The starting design was a nanobody directed at a DUF4351 domain-containing protein from Nostocaceae, which it engaged mainly through CDR1 and CDR3. All structures and binding effects here are model predictions, and experiments might show otherwise.

Target sequence: MHIVTNWMEEGIEQGRRQGFELGINRGIEREKKLIVHLIKKKLGTIDAELETQIISLNLNVVERLAEATFDFSTVEDLRNWLDNL

Starting nanobody: QVQLQESGGGLVQAGGSLRLSCAKSGRTRSIGTMGWFRQAPGKEREFVAAIELSDGSTNYADSVKGRFTILRDKGMNTAYLQMNSLEPEDTAVYYCAAAFKGADVRGVFSFWGQGTQVTVSS

The predicted pose of the binder on its target:
């Protein structure tokens, strides 16, 4: 009976699609977490709201933030940059 | 912290109108988008409308286009949902939502109100 083969193929394709999307999302989140870690190393502790905000940004915006952080001296510089997006 | 408070819900007859308000407070300069979602009993929460605070551009669910209008006040701390030509199918709890500047507006609303009930009687 080969009807079971169609179900296996559909399940495999769904699993592949989900795995690909999870892998991409994991890579993006890991990059954002690294950038947050580097920001913390330069500026010290940042509050949880700022960290949550940074994680919620599009990756392109987080990458621009990483470049801008080179010019920051204080957490307030970070906050002002975020508020002026 | 950003807090959102909805108001303006209630009971209205089919064909009538209602205006919802949502006020934001706290670190409001961090917010780039305000919007409305709704959830009827037994259904998933669905998008209704959103407005970009920087330029006033709007987006609507197909089910409400031409009947609902999202607006903002000059101070940008309050968003409104003007609901016209209401139908019984619009009955739901309506939630105000807000997203950070720079967030992916398609799916990343970080702040939510408690909801306000809208009931449309036939």
């Amino acid at each position: 009976m080969h009807i079971v083969t169609n179900w296996m193929e559909e399940g495999i394709e769904q699993g592949r699609r989900q795995g690909f999307e999870l892998g991409i999302n994991r890579g993006i989140e890991r990059e954002k977490k690294l950038i947050v870690h580097l920001i913390k190393k330069k500026l010290g502790t940042i509050d949880a709201e700022l960290e949550t905000q940074i994680i919620s940004l599009n990756l392109n915006v987080v990458e621009r933030l990483a470049e801008a952080t080179f010019d920051f001296s204080t957490v307030e510089d970070l906050r002002n940059w975020l508020d002026n997006l | 912290q950003v807090q959102l408070q909805e108001s303006g819900g209630g009971l209205v007859q089919a064909g009538g109108s209602l205006r919802l308000s949502c006020a934001k407070s706290g670190r409001t300069r961090s917010i780039g988008t305000m919007g409305w979602f709704r959830q009827a009993p037994g259904k998933e929460r669905e998008f209704v409308a959103a407005i970009e605070l920087s330029d006033g551009s709007t987006n609507y669910a197909d089910s409400v286009k031409g009947r609902f209008t999202i607006l903002r006040d000059k101070g940008m701390n309050t968003a409104y949902l003007q609901m016209n030509s209401l139908e019984p199918e619009d009955t739901a709890v309506y939630y105000c939502a807000a997203a950070f500047k720079g967030a992916d507006v398609r799916g990343v609303f970080s702040f939510w109100g408690q909801g306000t009930q809208v009931t449309v009687s036939s």

Numbering runs sequentially along each chain, without an antibody scheme. In CDR1, Arg27 formed salt bridges with target Glu49 and Asp83 and a hydrogen bond with target Gln53, while lying near the like-charged target Arg79. Arg29 rested against target Asp83 and paired with its charge. In CDR3, Phe100 lay on target Gln53, Lys101 bonded to the backbone of target Asp83 and leaned on target Leu85, and Gly102 made a backbone-to-backbone hydrogen bond with target Asn58. The backbone of framework Gln1 bonded to target Glu49. Each step changed the nanobody and was compared with the baseline, the best design up to that point.

The first step put lysine in place of Arg29, leucine in place of Phe100 and lysine in place of Val108. The variant was predicted to bind less tightly than the baseline. It could not be placed reliably on the target, so its contacts were unknown. Two changes altered residues that had met target Asp83 and Gln53, whereas Val108, in CDR3, had made no lasting contact.

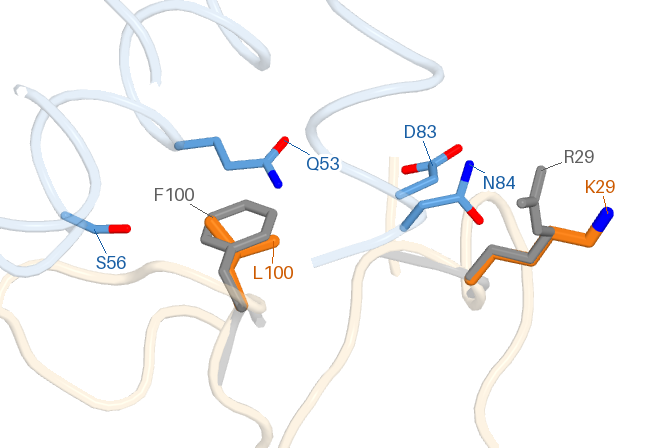
Leucine in place of Phe100 and lysine in place of Arg29, overlaid on the earlier pose near target Gln53 and Asp83, with old side chains gray, new ones orange and target residues blue. Here and below, any dashes link polar atoms that lie close in one sampled model; only those that persist from model to model count as bonds in the text.

With only leucine in place of Phe100, predicted affinity fell. The binding position was again uncertain. In this setting, the smaller side chain may not have replaced the broad surface that the ring offered target Gln53.

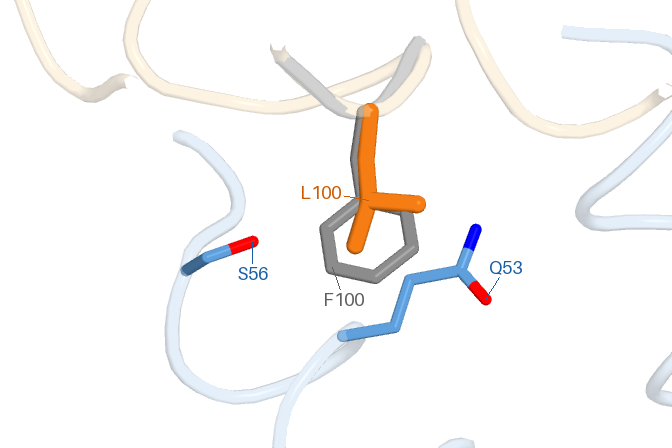
Leucine in place of Phe100, overlaid on the earlier pose by target Gln53 and Ser56.

After tyrosine was put in place of Arg29, valine in place of Ala103 and isoleucine in place of Ser110, the nanobody was expected to bind more weakly. No dependable pose emerged. Tyrosine could not reproduce the salt bridge to target Asp83, but the CDR3 changes may also have mattered: Ala103 had grazed target Ser56, Leu57 and Asn58, although Ser110 had no stable partner.

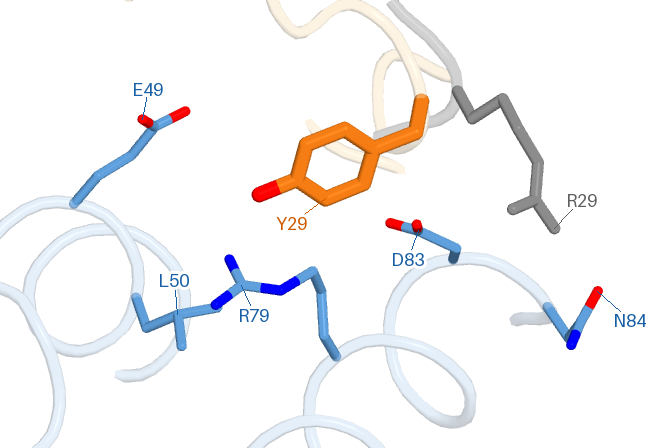
Tyrosine in place of Arg29, overlaid on the earlier pose near target Arg79, Asp83 and Asn84.

Asparagine in place of Lys101, leucine in place of Gly102 and leucine in place of Val108 together weakened predicted binding. The complex was unresolved. Plausible costs were a shorter reach from position 101 toward target Asp83 and Leu85, and added bulk where the backbone met target Asn58.

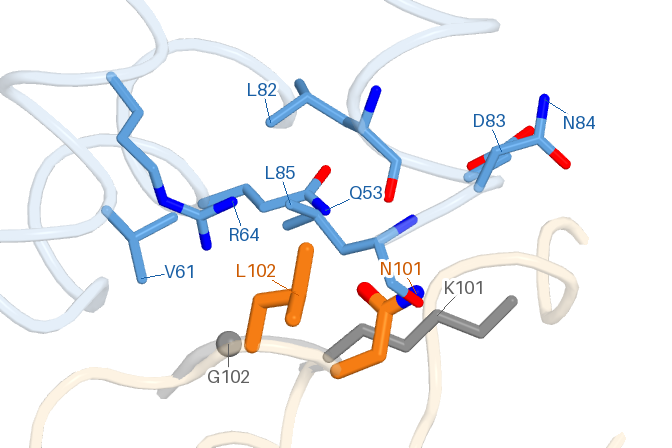
Leucine in place of Gly102 and asparagine in place of Lys101, overlaid on the earlier pose near target Val61, Asp83 and Leu85.

A variant with serine in place of Arg27, glycine in place of Ser30 and threonine in place of Ser110 was predicted to bind about as tightly as the baseline. Ser27 gave up the arginine's bonds and only brushed target Glu49. Gly30, like the serine before it, lightly touched target Gln53 and Asp83, and Thr110 just reached target Thr52 and Ser56. The pose shifted, Gln1 lost its bond, and Arg29 gained a salt bridge with target Glu76 while settling against the like-charged target Arg79. That new pairing may have offset the losses. The changes were not kept.

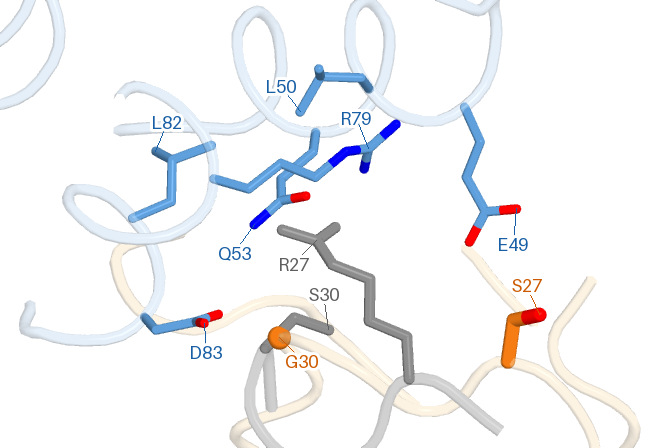
Serine in place of Arg27 and glycine in place of Ser30, near target Glu49, Gln53 and Asp83.

With asparagine in place of Gly102, computed affinity went down. The nanobody had no well-defined position. Since glycine had bonded to target Asn58 through its backbone, a side chain of this size may have hindered that close approach.

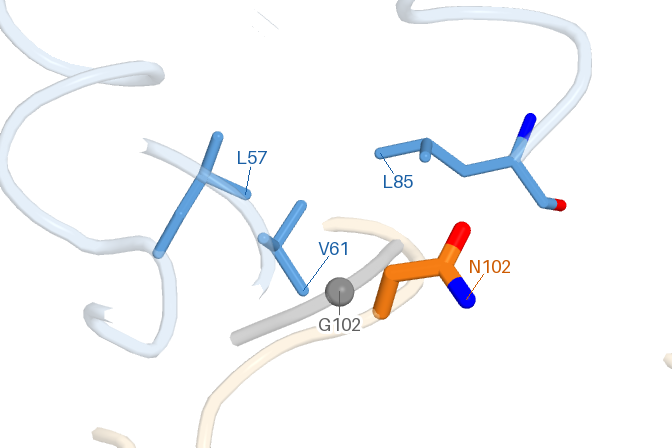
Asparagine in place of Gly102, overlaid on the earlier pose by target Leu57, Val61 and Leu85.

Following a step with lysine in place of Arg29, tyrosine in place of Gly102 and asparagine in place of Asp104, modelled binding was weaker. The pose was uncertain, and Asp104 had only skimmed target Ser56 and Asn58. Crowding at position 102 would fit the preceding step, though the changes were not separated.

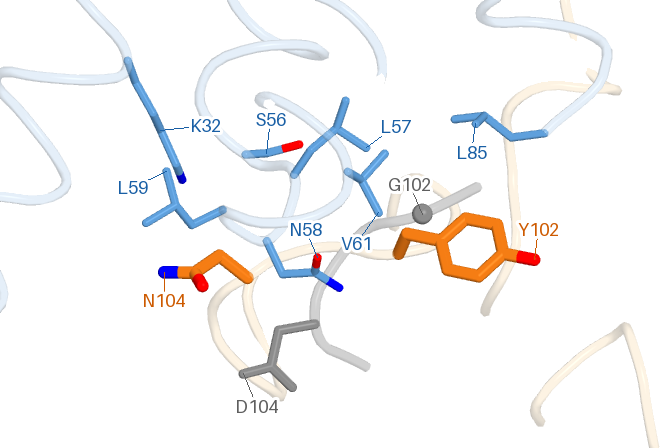
Asparagine in place of Asp104 and tyrosine in place of Gly102, near target Lys32, Ser56 and Asn58.

Tyrosine in place of Arg29, tyrosine in place of Phe100 and isoleucine in place of Gly102 reduced predicted binding. No contacts could be assigned. The set removed a charge partner of target Asp83, added a hydroxyl to the ring on target Gln53 and again enlarged position 102, any of which could have contributed.

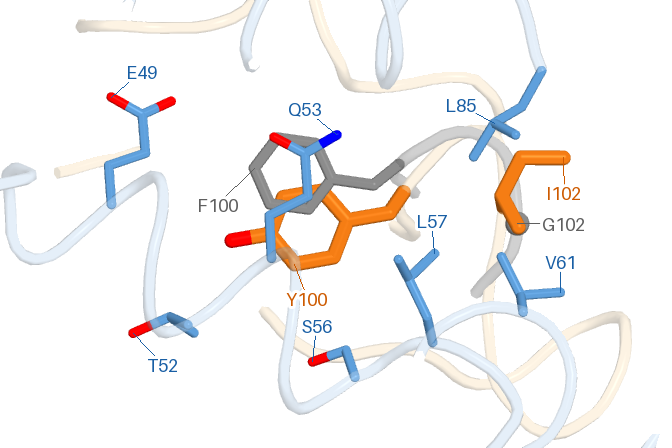
Isoleucine in place of Gly102 and tyrosine in place of Phe100, near target Gln53, Leu57 and Val61.

Taken alone, serine in place of Arg27 gave a variant expected to bind less tightly than the baseline. Its placement was unreliable. Serine lacks the length and charge to bridge target Glu49 and Asp83, and the accompanying changes at positions 30 and 110 had apparently compensated for this earlier.

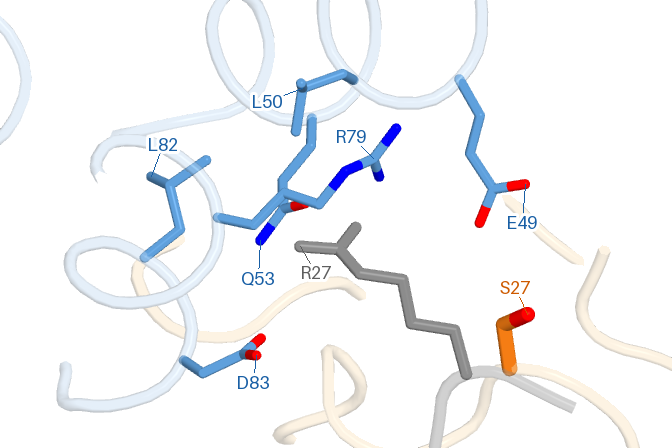
Serine in place of Arg27, near target Glu49, Gln53 and Asp83.

With alanine in place of Arg27, predicted affinity dropped. This variant also lacked a settled pose. Both short replacements removed the repulsion from target Arg79, so the arginine's salt bridges and hydrogen bond probably outweighed that cost.

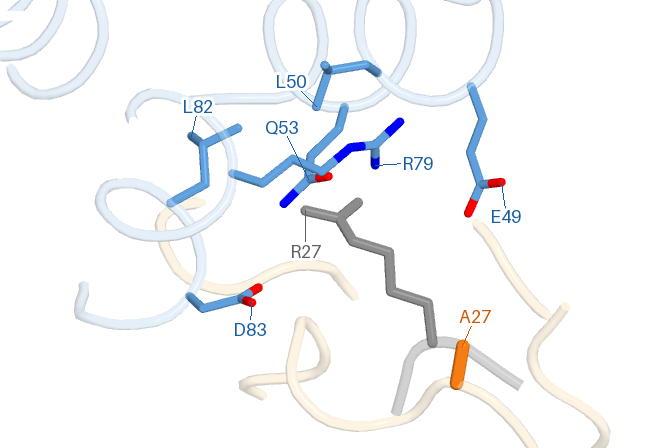
Alanine in place of Arg27, near target Glu49, Arg79 and Asp83.

With leucine in place of Phe100, leucine in place of Gly107 and valine in place of Ser110, the nanobody was predicted to bind more strongly. In a shifted pose, Leu100 kept the contact with target Gln53 and also reached the nonpolar target Leu57 and Leu85. Val110 settled against target Thr52, while Leu107, in CDR3, had no consistent contact. Arg27 left target Gln53 and eased its repulsion with target Arg79, gaining a salt bridge to target Glu76 and a hydrogen bond to target Asn80. Ser30 bonded to the backbone of target Leu82, and Gln1 let go of target Glu49. Because leucine at position 100 had been unfavorable alone, the gain appeared to need one or both companion changes. This variant became the baseline.

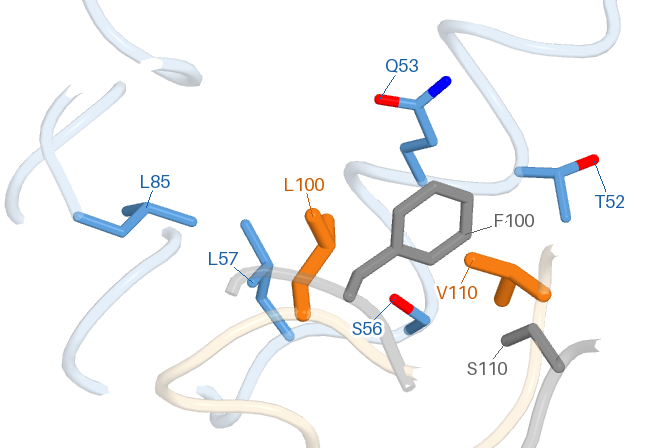
Leucine in place of Phe100 and valine in place of Ser110, near target Thr52, Gln53, Leu57 and Leu85.

Valine in place of Arg27, serine in place of Leu100 and leucine in place of Ala103 greatly weakened predicted binding. No credible pose remained. Valine could not pair with target Glu76 and Asp83, serine offered little surface to target Leu57 and Leu85, and leucine added bulk beside target Asn58. Their separate effects were unknown.

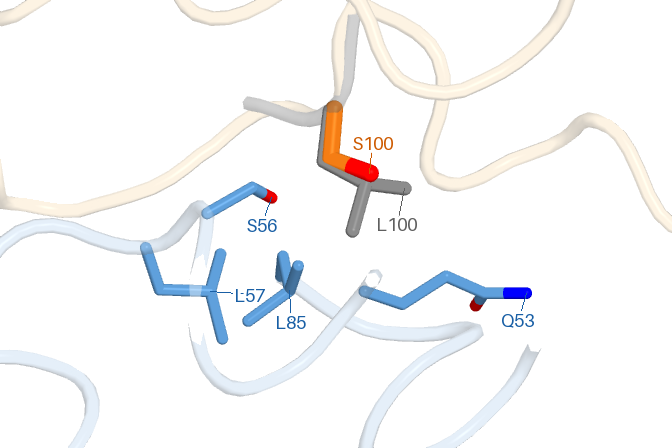
Serine in place of Leu100, overlaid on the earlier pose by target Gln53, Leu57 and Leu85.

A variant with serine in place of Arg27, tyrosine in place of Arg29 and threonine in place of Ser30 was expected to bind far less tightly than the baseline. It could not be positioned with confidence. In the baseline, Arg29 hydrogen-bonded to target Asn84, and Ser30 nestled against the target's C-terminus, bonding to the backbone from Leu82 to Leu85. Threonine's extra methyl may have crowded that fit, although losing the Arg27 salt bridges was another likely cost.

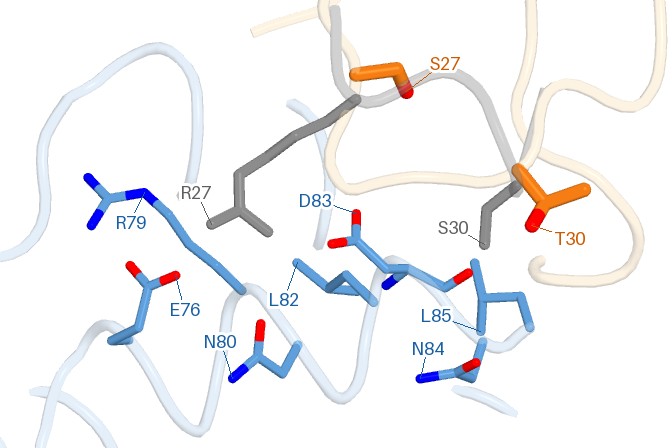
Threonine in place of Ser30 and serine in place of Arg27, overlaid on the earlier pose near target Glu76 and Leu82 through Leu85.

With serine in place of Phe111, computed affinity fell sharply. This CDR3 ring had lain against target Gln53, and without it the pose was undetermined. The size of the effect suggested that it supplied important packing, and perhaps also supported the loop.

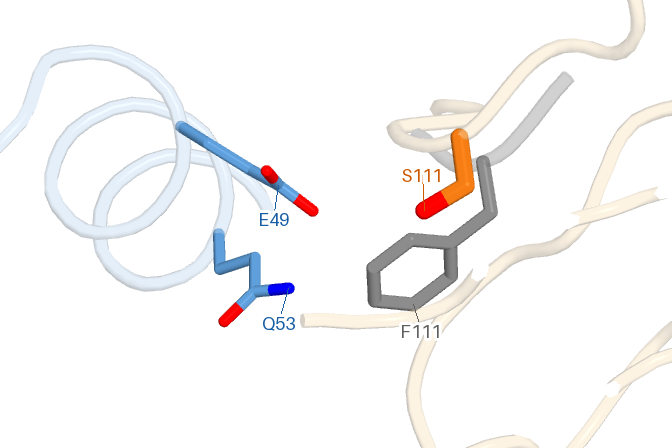
Serine in place of Phe111, near target Glu49 and Gln53.

After lysine was put in place of Arg29, the nanobody was predicted to bind about as strongly as before. Lysine preserved the hydrogen bond to target Asn84, suggesting that either long, positive side chain could serve in this pose. The baseline kept its arginine.

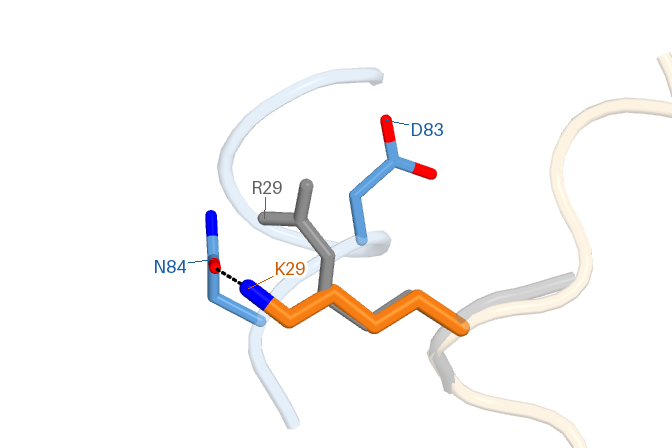
Lysine in place of Arg29, beside target Asp83 and Asn84.

Lysine in place of Val108 improved predicted binding. Valine had made no lasting contact and lysine only grazed target Ser56, so direct contact explained little. Elsewhere, the Gly102 backbone gained a further hydrogen bond to target Asn58 and Val110 met target Ser56, while Arg27 lost its bond to target Asn80. The benefit may have come from a better-seated CDR3. The change was carried forward.

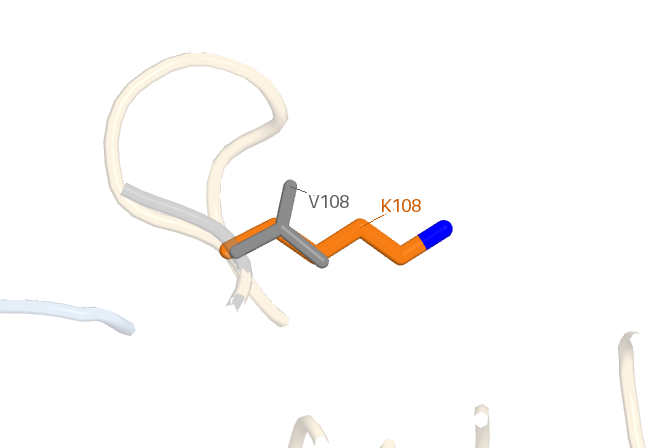
Lysine in place of Val108, with no target residue close enough to be drawn.

A variant with alanine in place of Gly102, serine in place of Ala103 and arginine in place of Leu107 was predicted to bind more tightly than the baseline. Ala102 retained the backbone bonds to target Asn58, and Ser103 stayed in light contact with target Ser56, Leu57 and Asn58. Leu107 had by then come to rest on target Ile55. Arginine kept that contact, extended it to target Ser56 and formed a salt bridge with target Glu29, a site suited to a long aliphatic stem with a charged tip. Arg27 regained target Asn80 but lost its salt bridge to target Asp83, against which Arg29 now lay and formed a backbone bond. Val110 drew away from target Ser56. All three changes entered the baseline.

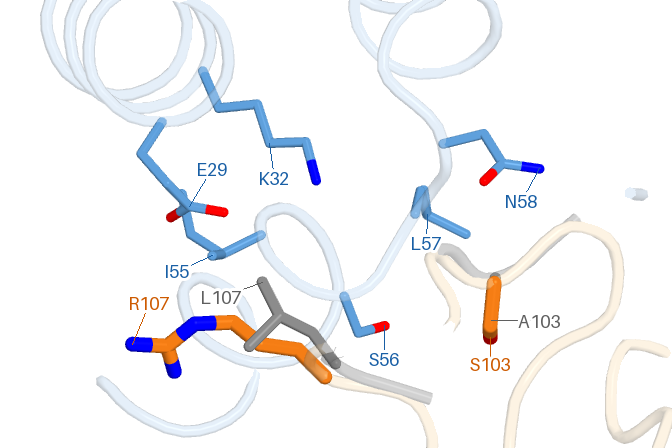
Arginine in place of Leu107 and serine in place of Ala103, near target Glu29, Ile55, Ser56 and Asn58.

With histidine in place of Arg29, serine in place of Asp104 and arginine in place of Phe111, predicted affinity dropped steeply. No reliable complex was obtained. Asp104, though near the like-charged target Glu29, had formed a salt bridge with target Lys32 that serine could not make, along with backbone bonds to target Ser56 and Asn58. Histidine may have disturbed the contacts with target Asp83 and Asn84. Removing the Phe111 ring, already costly on its own, could also have accounted for much of the decline.

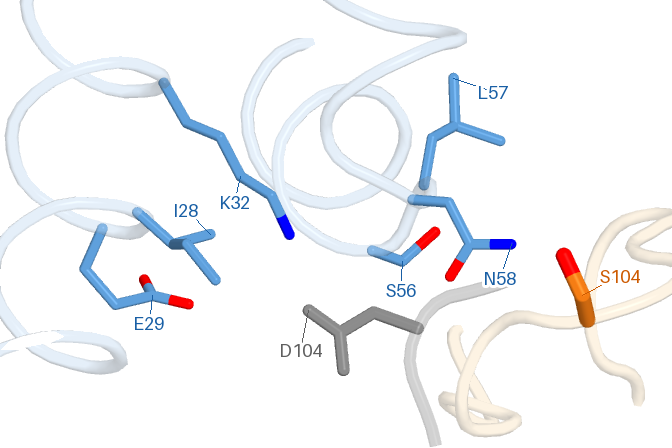
Serine in place of Asp104, overlaid on the earlier pose near target Glu29, Lys32 and Asn58.

Following a return to glycine in place of Ala102, the nanobody was expected to bind more weakly. The backbone bonds to target Asn58 persisted, but Arg29 lost its contacts with target Asp83 as Arg27 recovered its salt bridge there. This reversal isolated a contribution from alanine, whose methyl may have restrained the loop without the crowding suspected for larger residues. Alanine was retained.

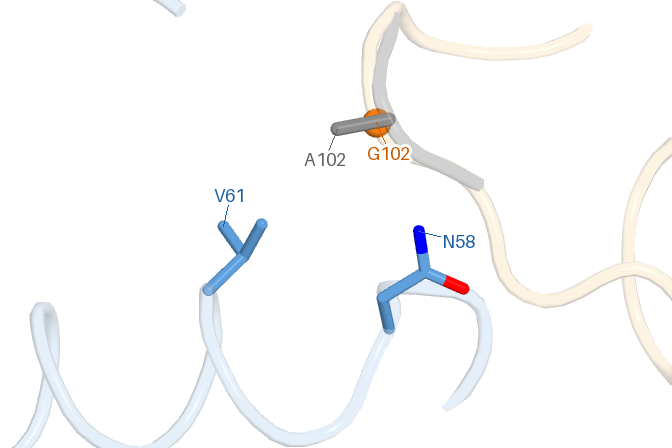
Glycine in place of Ala102, near target Asn58 and Val61.

The best design overall carried Leu100, Ala102, Ser103, Arg107, Lys108 and Val110, all in CDR3. It was predicted to bind far better than the starting design, with a confidently modelled interface.

Final nanobody: QVQLQESGGGLVQAGGSLRLSCAKSGRTRSIGTMGWFRQAPGKEREFVAAIELSDGSTNYADSVKGRFTILRDKGMNTAYLQMNSLEPEDTAVYYCAAALKASDVRRKFVFWGQGTQVTVSS

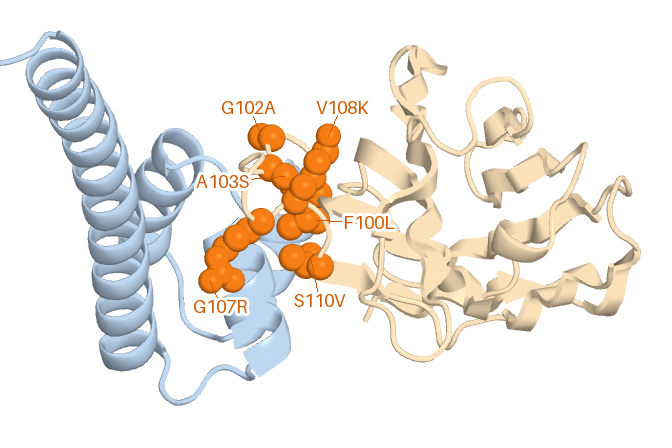
The whole final complex, with the target pale blue, the nanobody pale orange and side chains that differ from the start as orange spheres.

The predictions favored a binder that held the target's last helix and C-terminus through CDR1. This called for arginine at position 27 to reach target Glu76 and Asn80, a long positive residue at 29 beside target Asp83 and Asn84, and serine at 30 against the terminal backbone, though the serine was never changed alone.

In CDR3, they favored nonpolar side chains around target Thr52, Gln53, Leu57 and Leu85: phenylalanine at 111, with leucine at 100 and valine at 110 as part of a combined change. Lys101 also rested on target Leu85, and Arg106 on target Asn25. Position 102 did best with alanine, its backbone bonded to target Asn58. Asp104 and Arg107 complemented the charges of target Lys32 and Glu29, respectively, and lysine at 108 helped, probably indirectly. The changes to avoid, on these predictions, were shortening Arg27 without compensation, enlarging position 102 beyond alanine and removing the Phe111 ring.